The target is a DUF4240 domain-containing protein from Flavobacteriaceae.

Target sequence: MNWTEYREQLTKNLDGLSSERKLDFAIEICEKLLPDYKAFYNEYKWGDLDSLADGLVLCKQNANGLDTDVKSIEKLISGIEKNTPDTADFGQVSGSLALNSAAVISETLNFILDNKNERILDIGCFSYDTVYFKIGESNPNLSDDEIEKESELESEINWQLEKTKYVA

Starting minibinder: MLIRPAQAKFKFKKIAKKKEDLDEVIDELVSLFKEIYEANKDSDLLSVFFSYFLEAYESALEKRRQ

The two are predicted to dock like this:
């Protein structure tokens, strides 16, 4: 399944999914990607790990049905964006992975605010891109088409589509 | 310098939010899109990147109507 087909299928899955299931899916991705930001932070001594952790705590509180304040959410989004590495300054793969880790948390917070499926789609795509980058780093001679056929990327797609599959 | 669609969208949106004058923001958006275009000239994803560029351009215009 290529990127376009994956994105189309994820779009369809999300149309039938509750907001609770969408948020749970997003939080699982945030947790999967967080180690990449930790590695970046430790390597470059840049950013703020607490900003991401606090954002993720609020996402989990919202998922558990706790009332979450709009201004607190907006403040966390702003703080995470300030601590998202710019790939113009950090052009290494680790910088791209750290960007993806921060971006999925800020997009999950935005989803809590606006309930837009586009947020969840982008979160899924960031997770896809994380696996894509890791395959490319481990296999520098693969073309884009060859990376898209790698078993690790197929596993990521299958996980996302199974996770977002409608279950009565 | 590999860029994927989600990162491109994020970068375009970040540029569109900047407080600089519209002309400066558009120059940055165009510059980024030119880099993406040259790196992805034969890619099936060019229409996706262009769509994200247009969304950011429209967002920058809307922000500056006030």
């Amino acid at each position: 399944m290529n990127w376009t087909e994956y994105r189309e299928q994820l779009t369809k899955n999300l149309d039938g999914l509750s907001s609770e299931r969408k948020l749970d899916f997003a939080i699982e991705i945030c947790e999967k990607l967080l180690p990449d930001y930790k590695a970046f932070y430790n390597e470059y001594k840049w950013g703020d790990l607490d900003s991401l952790a606090d954002g993720l705590v609020l996402c989990k509180q919202n998922a558990n049905g706790l009332d979450t304040d709009v201004k607190s959410i907006e403040k966390l989004i702003s703080g995470i964006e300030k601590n998202t590495p710019d790939t113009a300054d950090f052009g290494q793969v680790s910088g791209s992975l750290a960007l993806n880790s921060a971006a999925v948390i800020s997009e999950t917070l935005n989803f809590i605010l606006d309930n837009k499926n586009e947020r969840i789609l982008d979160i899924g795509c960031f997770s896809y891109d994380t696996v894509y980058f890791k395959i490319g780093e481990s296999n520098p001679n693969l073309s884009d088409d060859e990376i898209e056929k790698e078993s690790e990327l197929e596993s990521e797609i299958n996980w996302q589509l199974e996770k977002t599959k409608y279950v009565a | 310098m590999l860029i994927r669609p989600a990162q491109a969208k994020f970068k375009f949106k970040k540029i569109a939010k900047k407080k600089e004058d519209l002309d400066e923001v558009i120059d940055e958006l165009v510059s980024l899109f030119k880099e993406i275009y040259e790196a992805n000239k034969d890619s099936d994803l060019l229409s996706v990147f262009f769509s994200y560029f247009l969304e950011a351009y429209e967002s920058a215009l809307e922000k500056r109507r006030q």

All structures and binding effects described here are computational predictions, and none has been measured.

## Trial 1: L46F

L46F is computed to be neutral against the starting design, which remains the template (the best design so far). Binder position 46 lies in helix 3, where neither leucine nor phenylalanine keeps a steady contact with the target, so the larger ring adds no apparent interface.

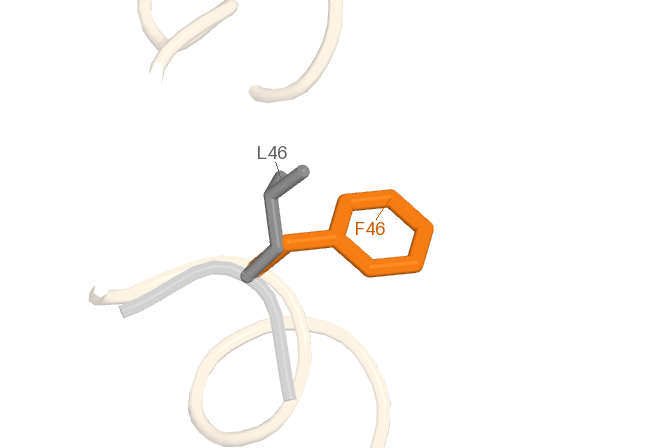
L46F has no target residue near enough to draw; close-ups show the old side chain in gray, the new one in orange and target residues in blue. These views use one predicted model apiece and draw its polar contacts as dashes; the text counts only contacts that most of the models share.

## Trial 2: K14R

K14R makes essentially no computed difference and is not kept. In binder helix 1, Lys14 only grazes the target's Glu81 and Thr84. Arginine does the same and also brushes Pro85, preserving the positive charge without forming a firm new contact.

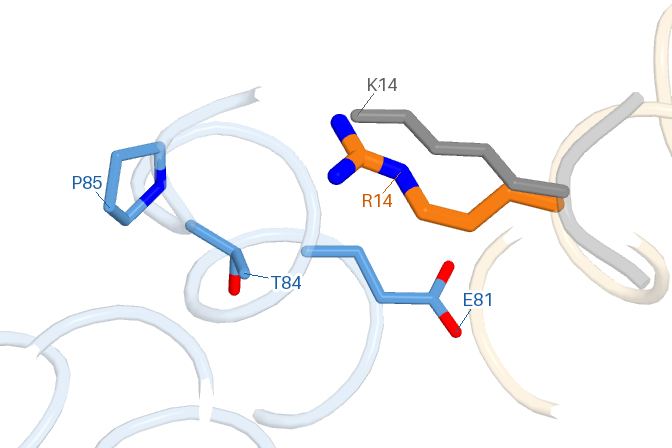
K14R beside target Glu81, Thr84 and Pro85.

## Trial 3: K9A

K9A is computed to be strongly unfavorable, so the template keeps Lys9. This helix 1 lysine rests against target Glu118 and Asp122 and forms salt bridges with both, while alanine reaches neither.

The edit does remove a positive charge near target Arg7. Binder Lys13 also picks up bridges to Glu118 and Asp122, and binder Glu55 no longer sits close to Glu118. These compensations apparently cannot replace a long, positive side chain at position 9.

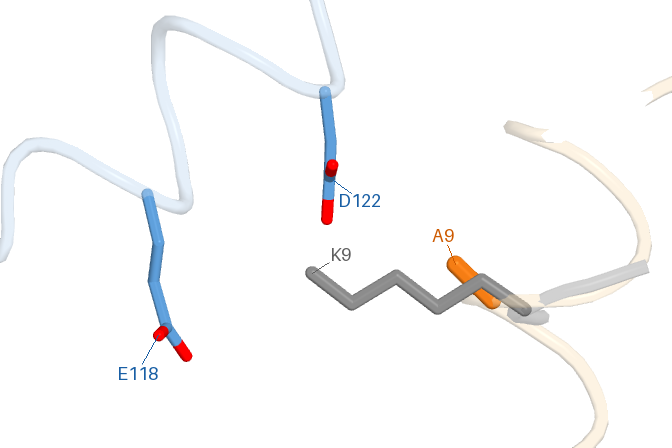
K9A with target Glu118 and Asp122.

## Trial 4: F10E

For F10E, the computed effect is also very unfavorable, and the edit is dropped. Binder Phe10, in helix 1, lays its ring against target Thr84, Ala103 and Phe126. Glutamate retains only the Phe126 contact and brings a negative charge near target Glu107. Lost hydrophobic packing and charge repulsion probably both contribute.

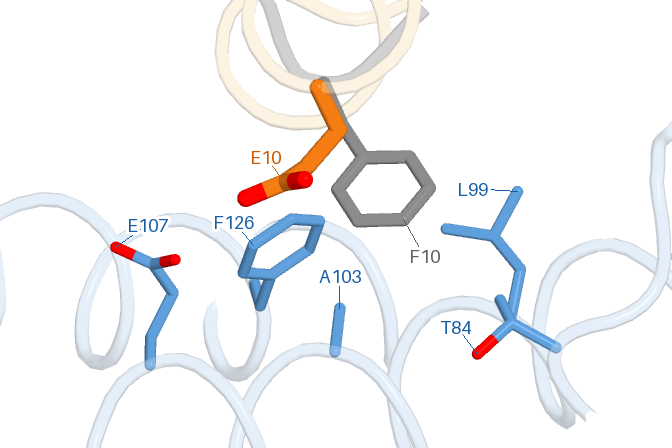
F10E among target Thr84, Leu99, Ala103, Glu107 and Phe126.

## Trial 5: Q7E

Q7E is computed to be favorable and enters the template. Gln7, in binder helix 1, hydrogen-bonds to target Asn100 and the backbone of Ser96 while lying against Leu99 and Phe133. Glu7 keeps the Leu99 contact and hydrogen-bonds to target Thr87 instead.

Glutamate has about the same reach as glutamine, and its carboxylate is a strong hydrogen-bond acceptor, which may suit the hydroxyl groups here. Since contacts are also lost, they do not fully explain the gain.

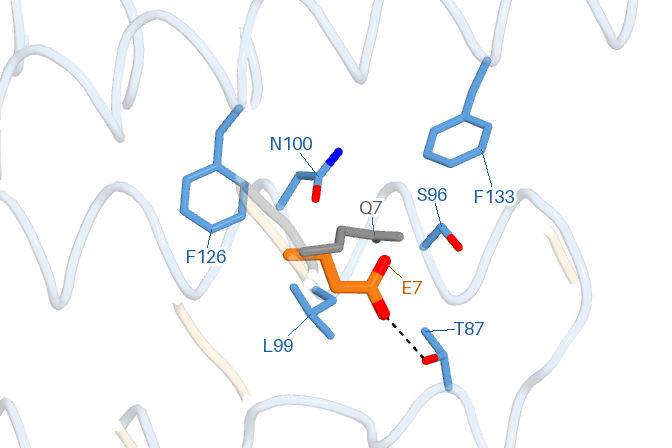
Q7E with target Thr87, Ser96, Leu99, Asn100 and Phe133.

## Trial 6: K11E

The charge reversal K11E is computed to be favorable and is carried forward. In the template, Lys11 of helix 1 forms a salt bridge with target Asp86 and a hydrogen bond with Thr87. Glu11 hydrogen-bonds to both the side chain and backbone of Thr87, and nestles against Thr87 and Leu99.

Its charge now lies near acidic Asp86, but binder Lys14 takes over that salt bridge. Binder Glu7 also gains a hydrogen bond and packing with target Ser96, while Lys9 loses its packing against target Glu118. The richer network around this target loop plausibly outweighs the repulsion.

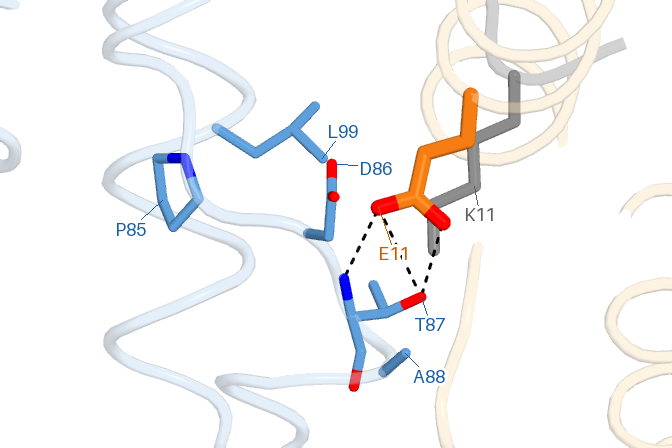
K11E beside target Pro85, Asp86, Thr87, Ala88 and Leu99.

## Trial 7: M1Q

M1Q is computed to be neutral, leaving the template unchanged. At the tip of the binder's N-terminal loop, Met1 skims target Thr87, and Gln1 makes similarly faint contact with Gly91. Binder Glu7 gains packing against target Phe133, without a clear benefit.

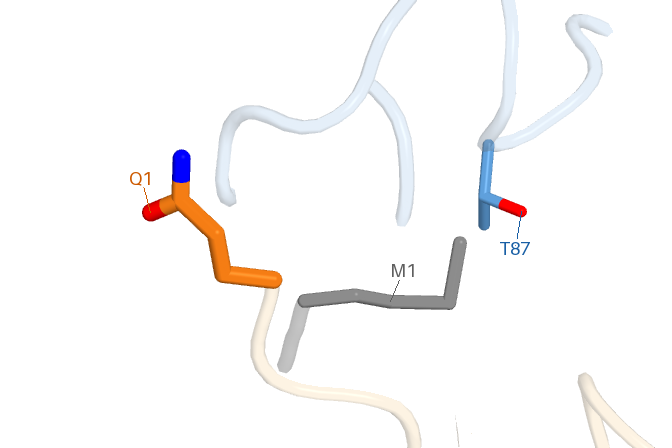
M1Q with target Thr87.

## Trial 8: M1Q and K17E

Together, M1Q and K17E are computed to be unfavorable, and neither is adopted. Gln1 has no stable contact in place of methionine's light touch on target Thr87. In helix 1, Lys17 forms a salt bridge with target Glu81, which Glu17 turns into a meeting of like charges. Binder Lys14 also loses its hydrogen bond to the Glu81 backbone and its bridge to target Asp86.

Because M1Q alone is neutral on this template, the charge reversal is the likely cause.

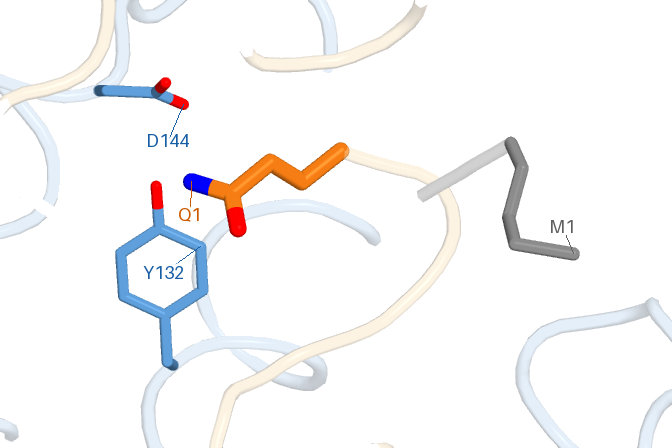
M1Q with target Tyr132 and Asp144, the old binder overlaid on the new pose.

## Trial 9: R4L

The computed result of R4L is unfavorable, so Arg4 stays. From the binder's N-terminal loop, arginine lies against target Asp129, Tyr132 and Phe133 and forms a salt bridge with Asp129. Leucine touches the same residues but cannot pair with the acid, and binder Lys14 loses its hydrogen bond to the target Glu81 backbone. This suggests that charge matters here in addition to packing.

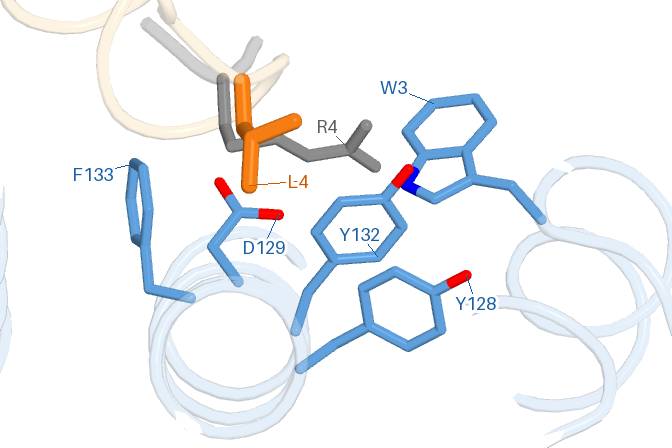
R4L among target Trp3, Tyr128, Asp129, Tyr132 and Phe133.

## Trial 10: M1Q and A39R

The combination of M1Q and A39R is computed to be favorable, and both join the template. Ala39, in binder helix 2, has no lasting target contact, whereas the much longer Arg39 hydrogen-bonds to the backbone of target Thr87 and Gly91. Arginine's hydrogen-bond donors are a natural match for exposed loop carbonyls.

Where Met1 only brushes Thr87, Gln1 now settles against target Gln92 and Val93 and hydrogen-bonds to Ser96. Binder Glu7 shifts its packing from Ser96 to target Phe133, which binder Leu2 releases, and Phe10 gains contact with target Ser106.

M1Q alone is neutral, so A39R appears necessary for the gain. It is not tested separately, however, and the edits may cooperate.

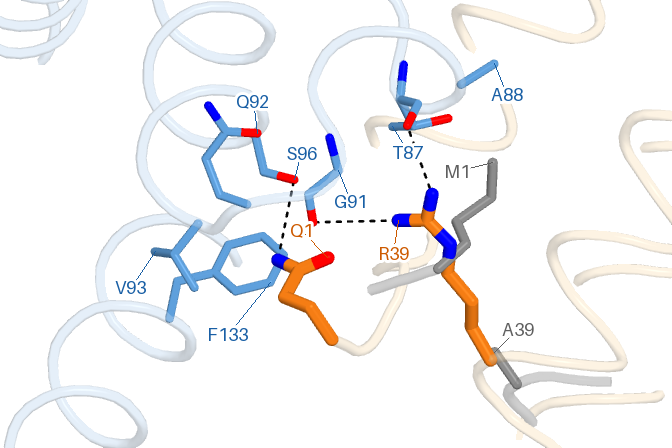
M1Q and A39R with target Thr87, Gly91, Gln92, Val93 and Ser96, the old binder overlaid on the new pose.

## Trial 11: F10Y

F10Y leaves the computed outcome about the same, and the template retains Phe10. Both rings contact target Ala103 and Phe126, with tyrosine trading Ser106 for Thr84 and Leu99. Binder Lys14 loses its hydrogen bond to the target Glu81 backbone. Taken with F10E, this suggests that the site prefers an aromatic ring and tolerates an added hydroxyl.

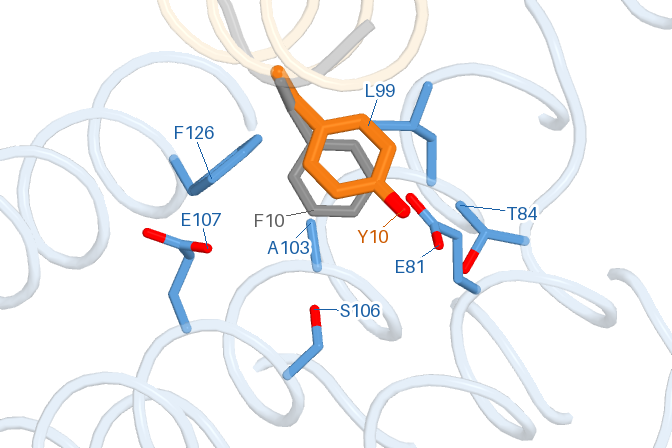
F10Y among target Thr84, Leu99, Ala103, Ser106 and Phe126.

## Trial 12: F33Y

F33Y is computed to be unfavorable and is discarded. Neither ring at this helix 2 position holds a contact with the target. Elsewhere, binder Ala6 loses its backbone hydrogen bond to target Asp129, Glu7 shifts its packing from target Phe133 to Thr87, and Lys9 is no longer near target Arg7. The hydroxyl may disturb the binder's own packing, but no direct contact explains the result.

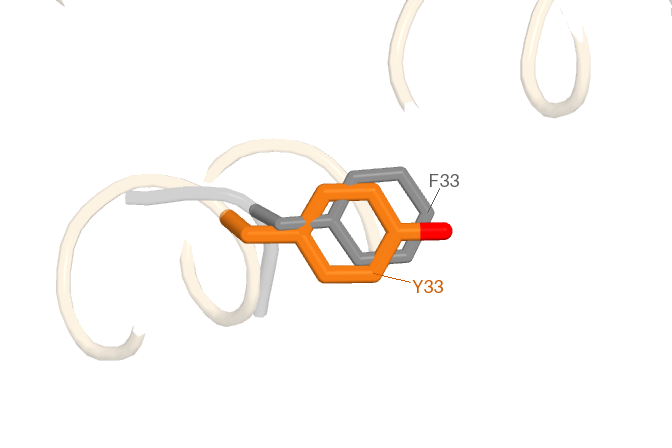
F33Y, with no target residue close enough to show.

## Trial 13: K14F

A strongly unfavorable effect is computed for K14F, so lysine stays. In the current template, Lys14 rests against target Glu81, hydrogen-bonds to its backbone and forms a salt bridge with Asp86. Phenylalanine keeps only the packing, probably a poor exchange beside these acids. Binder Gln1, Glu7 and Phe10 also lose contact with target Gln92, Phe133 and Ser106, respectively, though Glu7 regains packing on Ser96.

Position 14 looks peripheral in trial 2, which shows how a residue's role can change as its neighbors are edited.

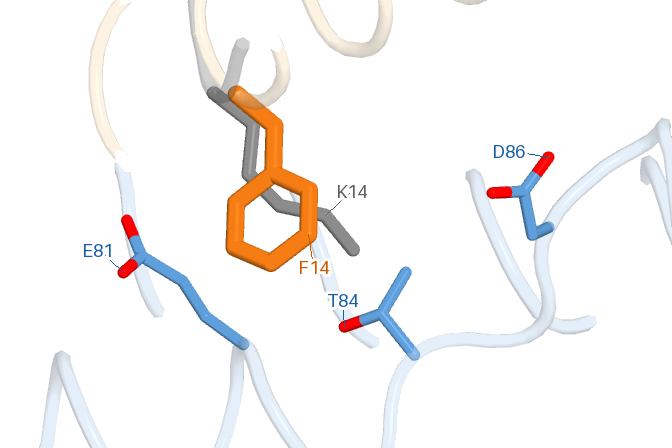
K14F beside target Glu81, Thr84 and Asp86.

## Trial 14: I3V and E7D

I3V with E7D is computed to be highly unfavorable, and the template stands. In the N-terminal loop, Val3 loses the faint contact that Ile3 makes with target Thr87. Glu7 hydrogen-bonds to target Ser96 and lies against Leu99 and Phe133, while the shorter Asp7 bonds to and rests on Thr87 instead.

The binder also shifts, with its Pro5 moving from target Trp3 to Cys125 and its Ala6 leaving Cys125. Reduced reach at position 7 is a plausible cause, but the two edits cannot be separated.

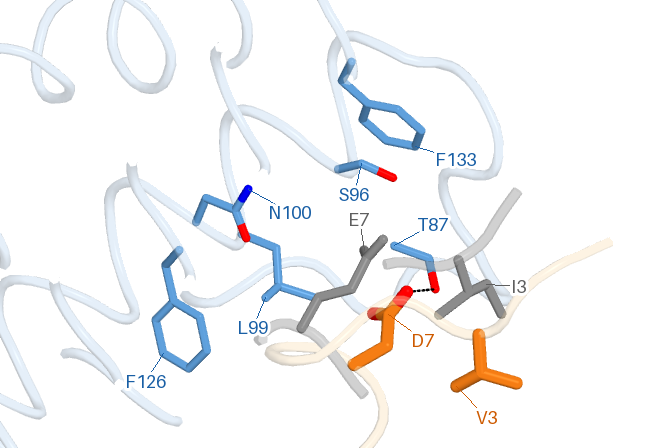
E7D and I3V with target Thr87, Ser96, Leu99 and Phe133.

## Trial 15: E7V

E7V is computed to be markedly unfavorable and is not retained. Valine contacts target Leu99 and Phe126 but gives up glutamate's Ser96 hydrogen bond and Phe133 packing. Binder Ala6 loses its backbone bond to target Asp129, while Gln1 and Phe10 come away from target Gln92 and Ser106. Either the shorter reach or the missing polar tip could be responsible.

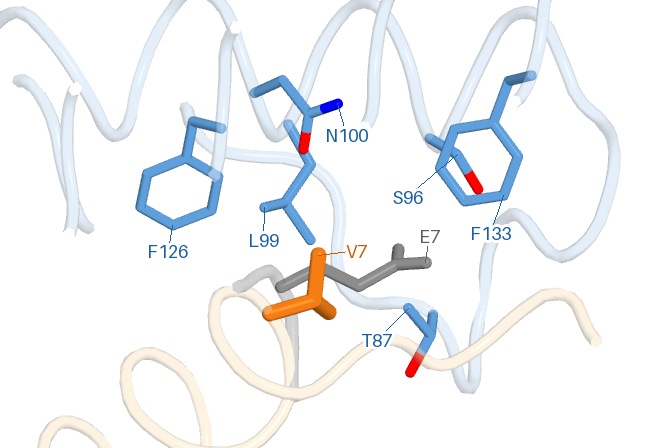
E7V with target Ser96, Leu99, Phe126 and Phe133.

## Trial 16: E11D and R39H

For E11D plus R39H, the computed effect is strongly unfavorable, and both are dropped. Glu11 and Arg39 hold the target loop through hydrogen bonds to Thr87, with Arg39 also reaching Gly91. Neither shorter replacement maintains a target contact. The binder moves, parting its Arg4 from target Tyr132 and its Pro5 from Trp3. Length seems important for reaching this loop, although each edit's share is unknown.

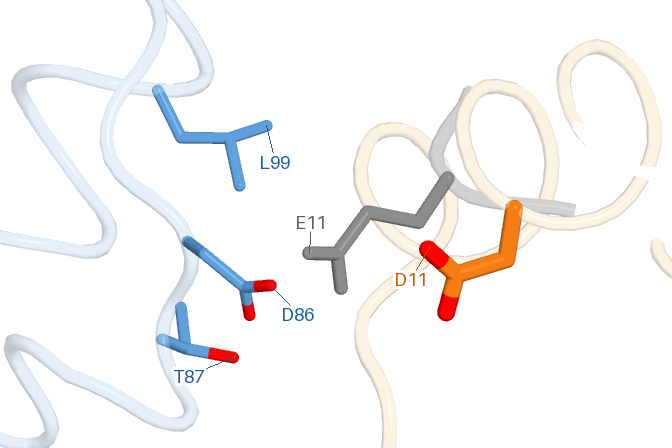
E11D beside target Asp86, Thr87 and Leu99.

## Trial 17: E7L

E7L is computed to be very unfavorable, so Glu7 remains. Leucine lies against target Thr87 and Leu99, but lacks the Ser96 hydrogen bond and Phe133 contact. Binder Gln1, Ala6 and Phe10 suffer the same losses as with valine. Since a larger hydrophobic residue also does poorly, the site probably needs a polar tip at the reach of glutamate or glutamine.

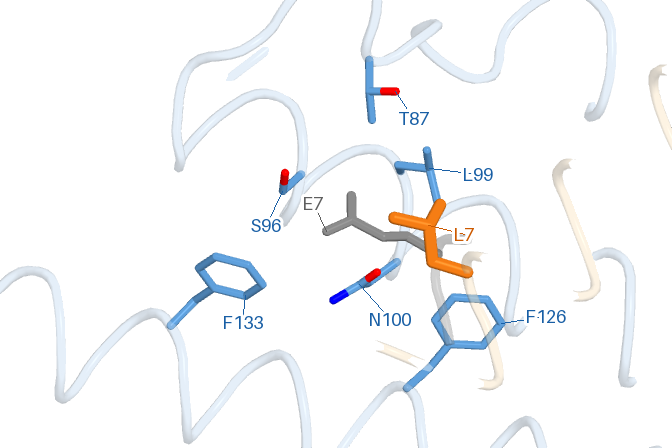
E7L with target Thr87, Ser96, Leu99 and Phe133.

## The final design and the target's preferences

The best design comes from trial 10 and carries M1Q, Q7E, K11E and A39R. It is computed to be far more favorable than the start, with a confidently predicted interface.

Final sequence: QLIRPAEAKFEFKKIAKKKEDLDEVIDELVSLFKEIYERNKDSDLLSVFFSYFLEAYESALEKRRQ

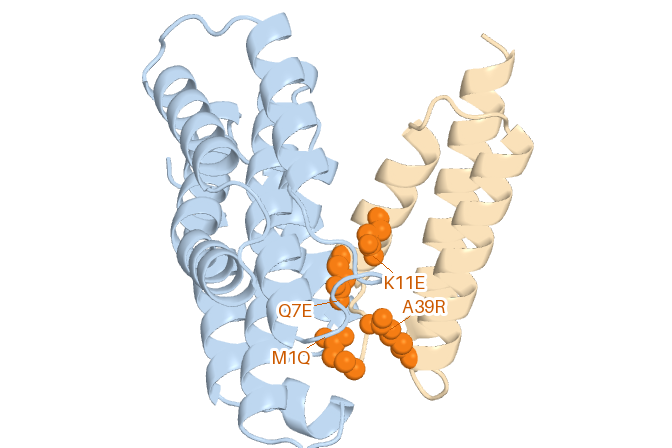
The final complex, with the target pale blue, the binder pale orange and side chains that differ from the start as orange spheres.

The predictions favor an interface built on binder helix 1, with an aromatic ring at position 10 against target Ala103 and Phe126. Binder Ala6 lies on target Cys125 and Phe126, and binder Pro5, Leu45 and Val48 cover target Trp3, though these positions are untested.

Around that center, they favor positive side chains facing the target's acids: Arg4 with Asp129, Lys9 with Glu118 and Asp122, Lys14 with Asp86, and Lys17 with Glu81. Along the target stretch from Thr87 to Ser96, they favor long hydrogen-bonding side chains, namely Glu7, Glu11, and Arg39 together with Gln1.

For predicted binding, avoid removing those salt bridges, placing an acid at position 10 or 17, making position 7 aliphatic, or putting tyrosine at 33. Shortening positions 7, 11 and 39 also looks risky, although that evidence comes largely from paired edits.